The target is a toxin from Polaribacter, or possibly one domain of it, and the binder is a nanobody of 121 residues.

Target sequence: MADYKLSIKAEFDLTVMYEFGISKFGLSQAQNYFISMHETFKVLSKNNDLGRDASEYINELKRFTYKSHTIFYLIRTEGILIIRVLSQRMDYEFNLTLD

Starting nanobody: QVQLQESGGGLVQPGGSLRLSCAASGRIDDNYVTSWFRQAPGKEREFVAVAMRRGNRTFYADSVQGRFTVSRDDAKNTVYLQMNSLKPEDTAVYYCAIRRAYDFISGEYYWGQGTQVTVSS

Computed backbone of the complex, before any changes:
Amino acid sequence: MADYKLSIKAEFDLTVMYEFGISKFGLSQAQNYFISMHETFKVLSKNNDLGRDASEYINELKRFTYKSHTIFYLIRTEGILIIRVLSQRMDYEFNLTLD
Amino acid sequence: QVQLQESGGGLVQPGGSLRLSCAASGRIDDNYVTSWFRQAPGKEREFVAVAMRRGNRTFYADSVQGRFTVSRDDAKNTVYLQMNSLKPEDTAVYYCAIRRAYDFISGEYYWGQGTQVTVSS
Repeated sequence: MADYKLSIKAEFDLTVMYEFGISKFGLSQAQNYFISMHETFKVLSKNNDLGRDASEYINELKRFTYKSHTIFYLIRTEGILIIRVLSQRMDYEFNLTLD
Repeated sequence: QVQLQESGGGLVQPGGSLRLSCAASGRIDDNYVTSWFRQAPGKEREFVAVAMRRGNRTFYADSVQGRFTVSRDDAKNTVYLQMNSLKPEDTAVYYCAIRRAYDFISGEYYWGQGTQVTVSS
């Protein structure tokens, strides 16, 4: 069964998003947004080609826009690896090439 | 289950400093995320700082960036919030919180009881 995994940086992206969401929208809305994000990761793990090409940043990278965020991922044998989850206002080149 | 105990709050003048401590009763490993939130009377709980132990990453709210610093002492199972250049708008009850990193979908934090910080002349 296809599944998804999160990179360390993606875990942190989601962590910051969740904390920020609690502050801006309250706990309930933050939780609902993250439930939807998780469902989106599951959909992408089963339908790898839904994302658009993002190889200008990292070889074989895909991207998929969900509301105010863009999910960047790589296709793997057992599903997908989520590389980053970035706000649409962020500099993708800078954030995707950070060490 | 992890139990959290905050300390270090108090009354301080503007421009002053305080160091908050959050002691955990249970073992904290790389699978945990620790955060500081604050809540002023009549306001929503506001994010202050977060530390993800995996990868040793930290992030701060814009309102405290450059003034507040998180750190930890793994031997003591304790997380710290160093607060410098305090302003009246920093007055709030400060909560430390902890959750497992990959358990973010449930959104469940384990919260401390809070410690009052009052910045006033």

The site is mostly helical, running from target I8 to H38, with L6 on a strand nearby. Residues are numbered sequentially along each chain, not by an antibody scheme. All structures and changes in binding described here are computed, and none is measured.

At the start, the nanobody's CDR2 covers target I8, K9, E11, F12 and V16, while CDR3 reaches Y18, Q31 and F34. Both loops also meet target E19, as do CDR1 and the framework. Every edit is made in the nanobody, and each design is built from and compared with the running best, initially the starting sequence.

## Design 1: V50R and I105Y

V50R in CDR2 and I105Y in CDR3 together cause a large decrease in predicted affinity. Binder V50 rests against target E19, while I105 only grazes target I35. The variant yields no reliable bound structure, so its contacts are unknown. Arginine might seem a natural partner for glutamate, but it may be too long for the space that valine fills. Either edit could be responsible, and both are dropped.

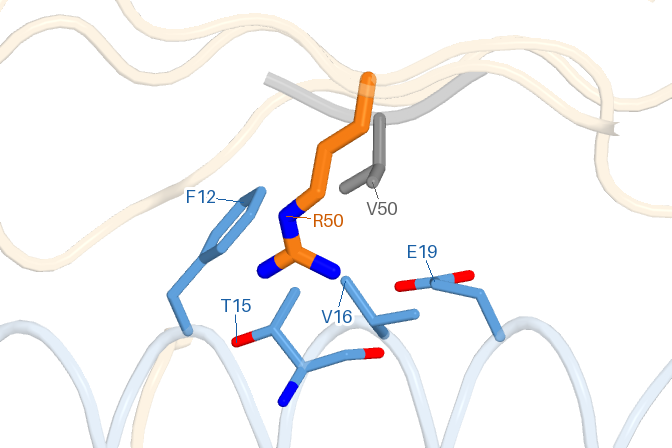
V50R is laid onto the earlier design's pose beside target F12, T15, V16 and E19, with the old side chain gray, the new one orange and the target's residues blue. Here and below, any dashes link polar atoms that lie close in one sampled model; the text goes by what most predictions agree on, which may be fewer bonds.

## Design 2: Y109H

With Y109H in CDR3, predicted affinity increases. The tyrosine lies against target Y18, E19 and I22 and forms a hydrogen bond with E19. Histidine gives up I22 but keeps the rest. The contacts do not show why this helps, although a smaller polar ring may fit more easily beside the carboxylate. This design becomes the running best.

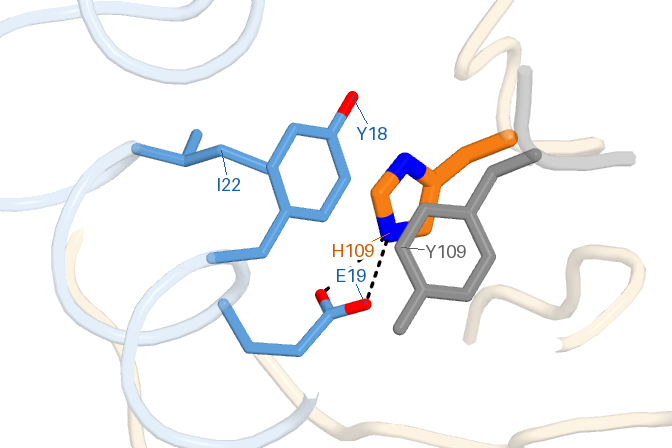
Y109H is shown with target Y18, E19 and I22.

## Design 3: F59Y

The CDR2 edit F59Y leaves predicted affinity essentially unchanged. Both rings sit against target F12 and V16, and the added hydroxyl finds no evident partner. This nonpolar patch appears to accept either aromatic side chain. The running best keeps F59.

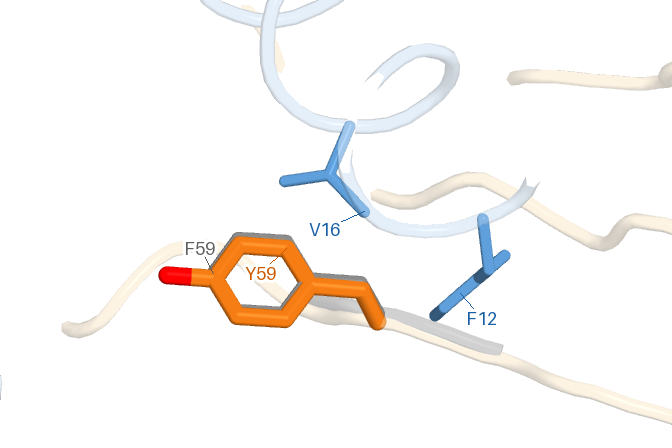
F59Y is shown with target F12 and V16.

## Design 4: R57T and I105L

Combining R57T in CDR2 with I105L gives a poorer predicted binder. Binder R57 lies close to the like-charged target K9, but it also packs against K9 and F12. Threonine reaches only F12. Leucine at 105 skims target I35 just as isoleucine does. Elsewhere, binder R54 leaves target I8 and binder Y102 meets target E11. Lost packing may outweigh any relief from charge repulsion, though the edits are not separated. Neither is kept.

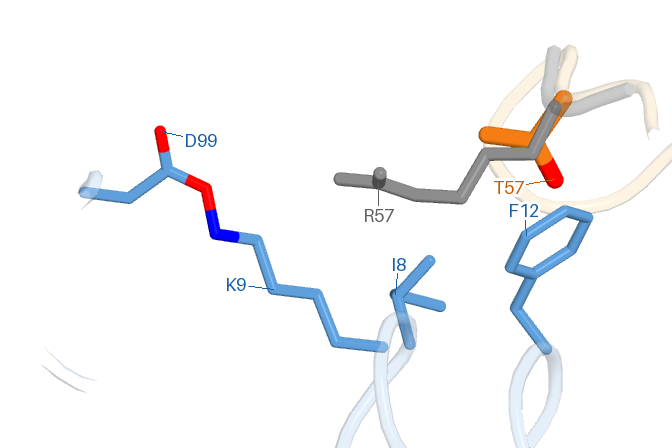
R57T is shown with target I8, K9 and F12.

## Design 5: M52N and T58W

Predicted affinity decreases with the CDR2 edits M52N and T58W. Binder M52 spans target E11 and F12, whereas the shorter, polar asparagine touches only F12. Tryptophan at 58, like threonine, hardly meets target F12.

The surroundings also shift. Binder R54 loses target I8 and its salt bridge to E11, which binder R53 takes over. Binder V50 gains target V16, but binder S35 loses its hydrogen bond to target E19. The pair seems to unsettle the interface beyond the edited positions, and it is discarded.

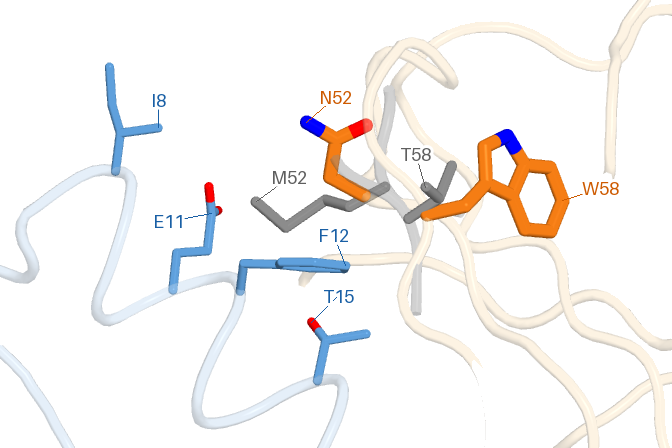
M52N and T58W are shown with target I8, E11, F12 and T15.

## Design 6: R99K and F104Y

The CDR3 edits R99K and F104Y decrease predicted affinity. Binder R99 lies against target Y18 and forms a salt bridge with E19. Lysine keeps the packing but loses the bridge, perhaps because it lacks the reach and broad hydrogen-bonding group of arginine. At 104, phenylalanine touches target F34 and H38, and tyrosine only H38. Both conservative edits thus give something up, and neither is carried forward.

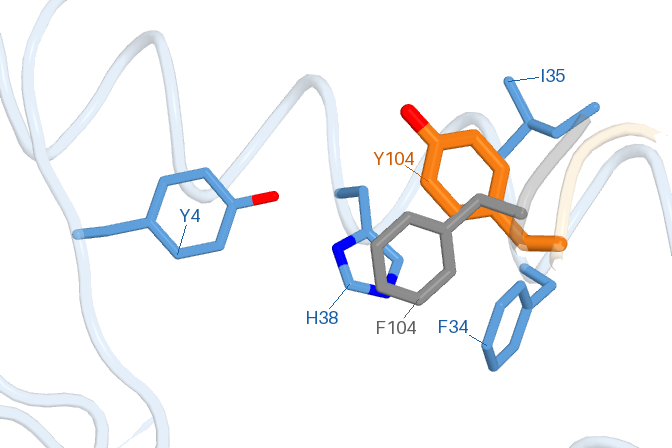
F104Y is shown with target F34, I35 and H38.

## Design 7: D103I and H109Y

D103I in CDR3, together with the reversion H109Y, makes a poorer predicted binder. Binder D103 just brushes target F34, and isoleucine finds no lasting contact. Tyrosine at 109 regains target I22 and still bonds to E19, but the backbone hydrogen bonds from binder S106 to target Q31 and from binder G107 to target Y18 disappear. The result agrees with design 2, although D103I may contribute. The running best stands.

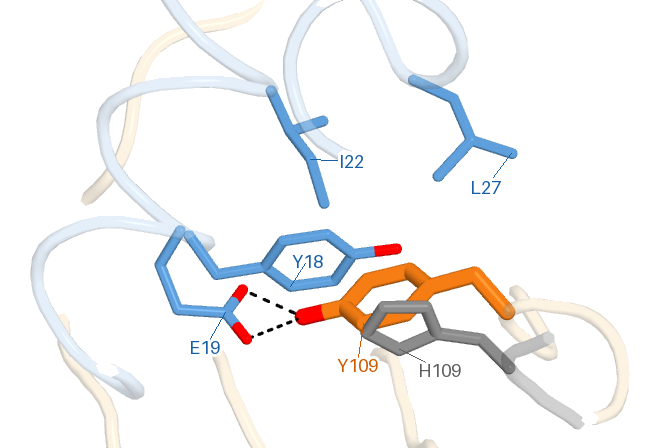
H109Y is shown with target Y18, E19 and I22.

## Design 8: V50Q

V50Q alone sharply decreases predicted affinity. The valine's packing against target E19 gives way to a complex that cannot be modelled with confidence. Glutamine, like the arginine of design 1, is longer and more polar than valine. Both results suggest a tight space suited to a small nonpolar side chain, and V50 stays.

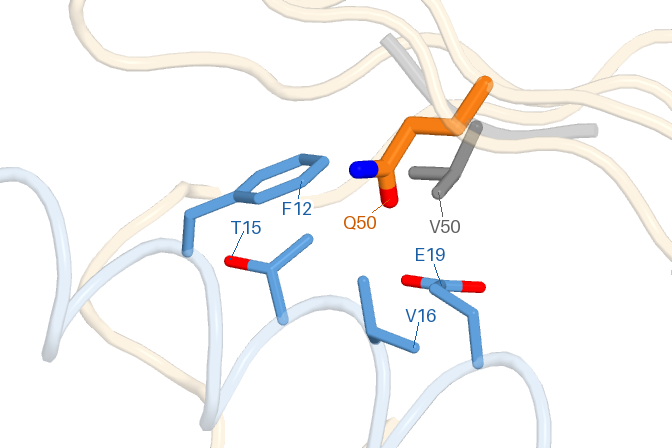
V50Q is laid onto the earlier design's pose beside target F12, T15, V16 and E19.

## Design 9: F104V and H109R

F104V and H109R together produce a better predicted binder. Valine at 104 keeps target F34 and releases H38. Arginine at 109 exchanges the histidine's packing and hydrogen bond for a salt bridge with target E19. The backbone hydrogen bonds of binder S106 and G107 are lost, so an improvement evidently does not require them. A second positive charge at E19 plausibly helps, but the smaller residue at 104 may also matter. Both edits enter the running best.

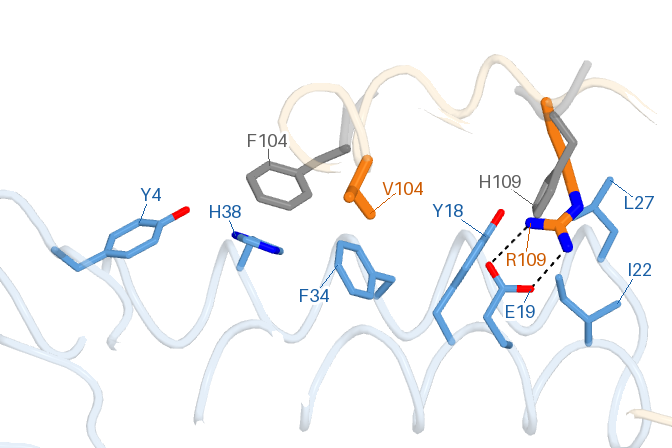
F104V and H109R are shown with target Y18, E19, F34 and H38.

## Design 10: T58I and Y102F

Predicted affinity increases with T58I in CDR2 and Y102F in CDR3. Position 58 remains at the fringe of target F12. Position 102 changes more: tyrosine has no stable contact, whereas phenylalanine settles against target L6, E11 and H38. Without a hydroxyl to accommodate, the ring may bury itself more readily. This is the more visible explanation, though a contribution from I58 cannot be excluded. The design becomes the running best, with both edits.

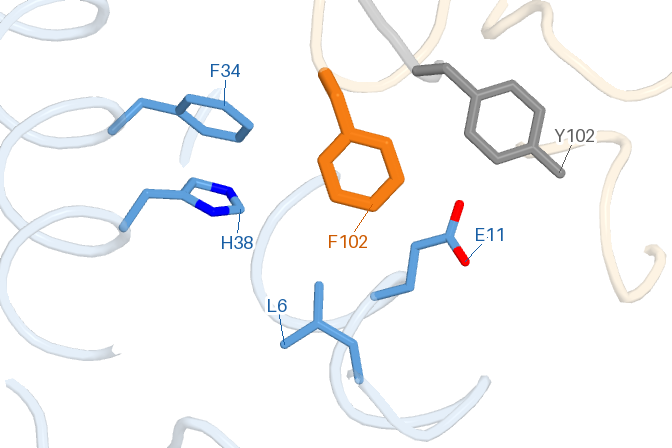
Y102F is shown with target L6, E11, F34 and H38, with the old binder laid onto the new pose.

## Design 11: R109T

The single edit R109T gives a much poorer predicted binder. The salt bridge to target E19 is lost, and the short, neutral threonine scarcely reaches target Y18. A backbone hydrogen bond gained between framework F47 and target S23 does not compensate. This comparison isolates position 109 and suggests that it needs to reach and bond with E19. R109 is retained.

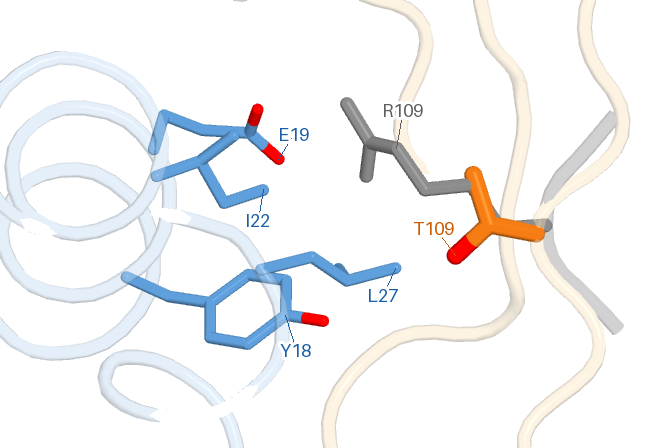
R109T is shown with target Y18, E19 and I22.

## Design 12: I58P

With I58P, predicted affinity decreases steeply. Isoleucine only grazes target F12, so little direct contact is at stake when proline loses it. However, binder M52 also leaves target E11, and binder R57 leaves F12. Binder N56 moves onto F12 and binder F47 bonds to target S23. Proline restricts the backbone and lacks an amide hydrogen, so it probably distorts the segment that positions these CDR2 side chains. I58 stays.

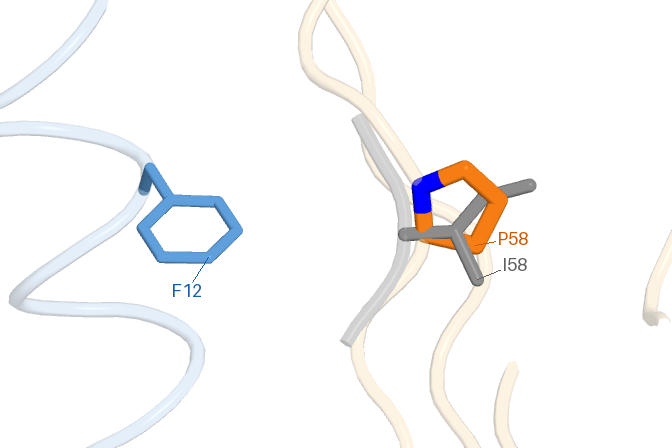
I58P is shown with target F12.

## Design 13: V104F and R109F

V104F and R109F bring a large decrease in predicted affinity. In the running best, binder V104 touches target Y18 and F34, and its backbone bonds to Q31. Phenylalanine adds H38 but loses that bond, while binder I105 comes away from target I35. At 109, phenylalanine lies on target Y18 and I22 but cannot pair with E19. The F47 bond to target S23 appears again. Added aromatic packing seems a poor substitute for the polar bonds, and both edits are dropped.

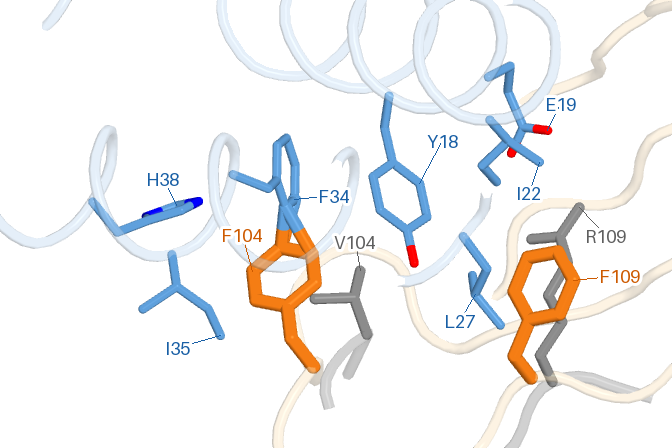
V104F and R109F are shown with target Y18, E19, I22, F34 and H38.

## Design 14: R99N

On its own, R99N makes a far poorer predicted binder. Arginine's packing on target Y18 and salt bridge to E19 shrink to a glancing contact between asparagine and E19. Binder F59 gains target F20, to little apparent benefit. Since R109 is still present, the result suggests that one arginine cannot stand in for the other. R99 remains.

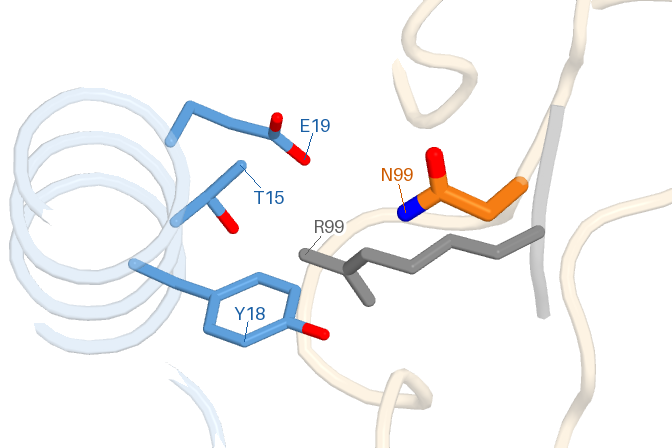
R99N is shown with target T15, Y18 and E19.

## Design 15: F102I and R109H

Predicted affinity decreases when F102I is paired with R109H. Isoleucine trades the ring's contacts with target L6, E11 and H38 for packing on L14 and F34 and a backbone hydrogen bond to H38. Binder V104 loses its hold on target Y18, Q31 and F34. Histidine at 109 touches target Y18 and bonds to E19 without a salt bridge. That remaining bond may be why the decrease is smaller than with threonine. Neither edit is kept.

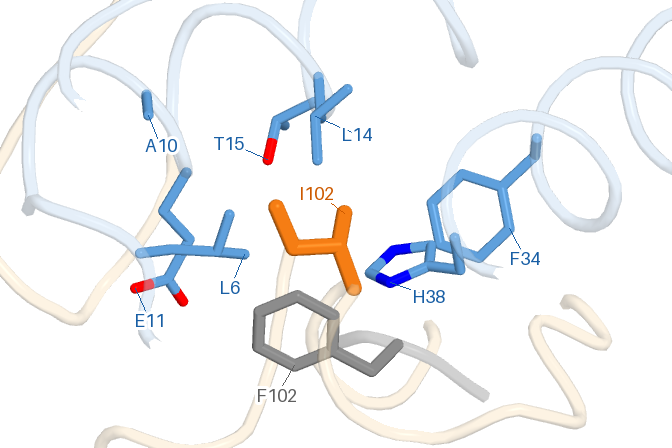
F102I is shown with target L6, E11, L14, F34 and H38.

## Design 16: M52W and R54N

The CDR2 pair M52W and R54N yields a poorer predicted binder. Tryptophan keeps the methionine's contacts with target E11 and F12 and exchanges T15 for I8. Asparagine at 54 loses both the packing on target I8 and the salt bridge to E11. The missing bridge is a likely cost, but the bulk of tryptophan could also be one. The running best is unchanged.

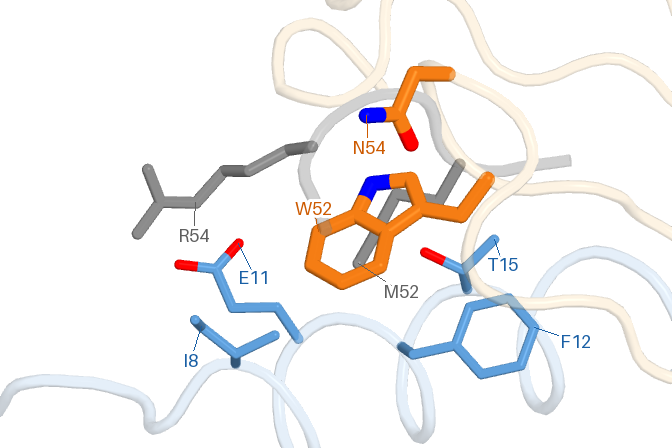
M52W and R54N are shown with target I8, E11, F12 and T15.

## Design 17: I58N and R109G

I58N and R109G greatly decrease predicted affinity. No dependable bound structure emerges. Binder I58 makes only marginal contact with target F12, whereas glycine at 109 removes the entire side chain that pairs with target E19. Design 11 makes this loss the likelier cause, although the effect of I58N alone is unknown. Both edits are discarded.

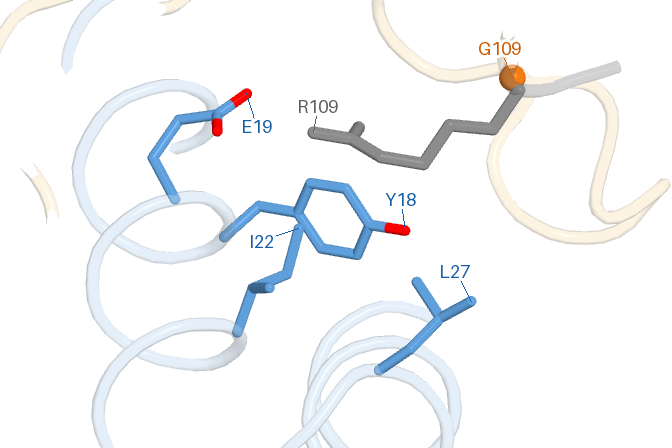
R109G is shown with target Y18, E19 and I22.

## Design 18: F59M and R99G

A much poorer predicted binder results from F59M and R99G. Methionine preserves the contacts of binder F59 with target F12 and V16, and binder V50 gains F12. Glycine at 99 loses both target Y18 and the salt bridge to E19. As with lysine and asparagine here, losing that bridge accompanies weaker predicted binding, which points to R99G without clearing F59M. Neither is adopted.

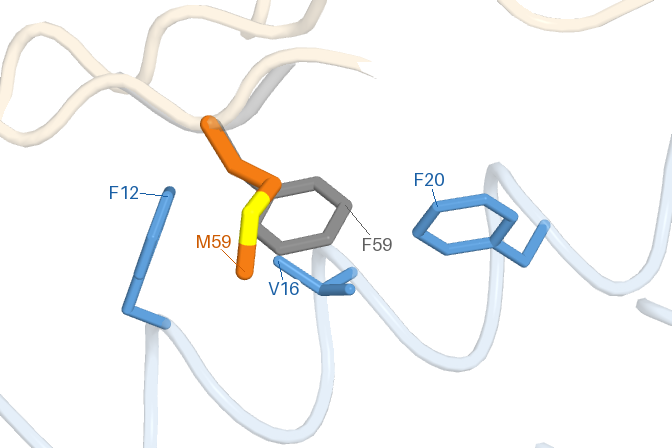
F59M is shown with target F12, V16 and F20.

## Design 19: S35N and F102I

With S35N in CDR1 and F102I, predicted affinity decreases markedly. Binder S35 forms a hydrogen bond with target E19, and F102 lies against target L6, E11 and H38, but the variant cannot be placed reliably on the target. F102I still allows a bound model in design 15, so the larger asparagine may be crowding E19. The edits are not tested separately, and both are dropped.

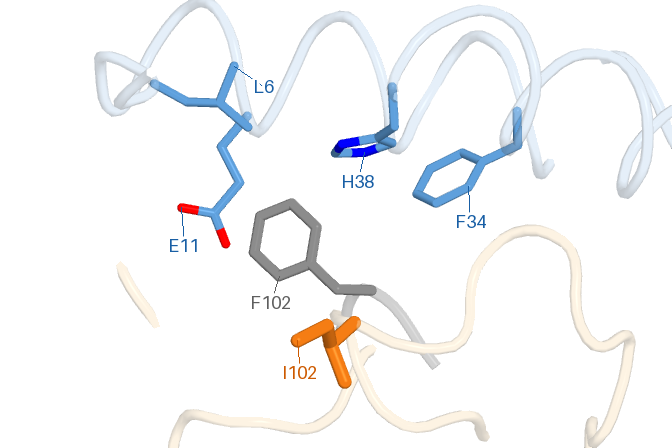
F102I is laid onto the earlier design's pose beside target L6, E11, F34 and H38.

## The overall best

Design 10 is the best overall. It differs from the start by T58I, Y102F, F104V and Y109R, and it is a far better predicted binder, with a confidently modelled interface.

Final nanobody: QVQLQESGGGLVQPGGSLRLSCAASGRIDDNYVTSWFRQAPGKEREFVAVAMRRGNRIFYADSVQGRFTVSRDDAKNTVYLQMNSLKPEDTAVYYCAIRRAFDVISGERYWGQGTQVTVSS

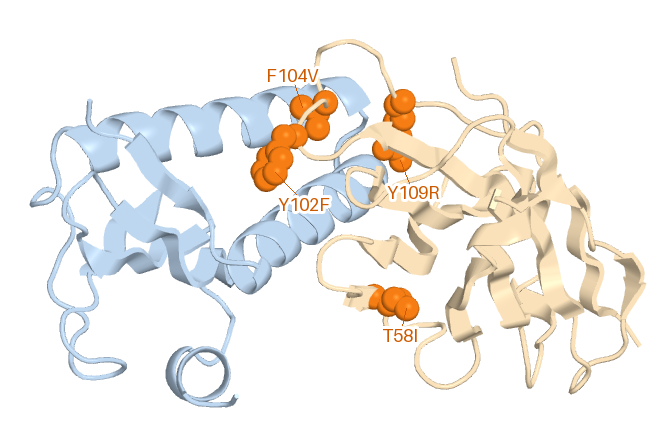
The whole final complex is shown with the target pale blue, the binder pale orange and the side chains that differ from the start as orange spheres.

## What the target wants from a binder

The predictions favor a binder organized around target E19. Binder R99 and R109 both form salt bridges with it, and replacing either alone with a short neutral residue is very costly. Small side chains are favored close by: S35 supplies a hydrogen bond and V50 packs against target V16 and E19. Binder V33 and framework F37 and F47 cover the surrounding helical surface.

Around target I8 to V16, the models favor nonpolar packing from binder M52 and from phenylalanine or tyrosine at 59, along with the long side chains of R54 and R57, with R54 pairing with target E11. In CDR3, they favor phenylalanine at 102 against target L6, E11 and H38, and a compact valine at 104 against Y18 and F34, leaving I105 on target I35. These preferences, apart from the tolerance for tyrosine at 59, rest on paired edits and are less certain.

The predictions argue against long polar side chains at binder position 50, proline at 58, and any edit that gives up a salt bridge to target E19, even in exchange for more packing.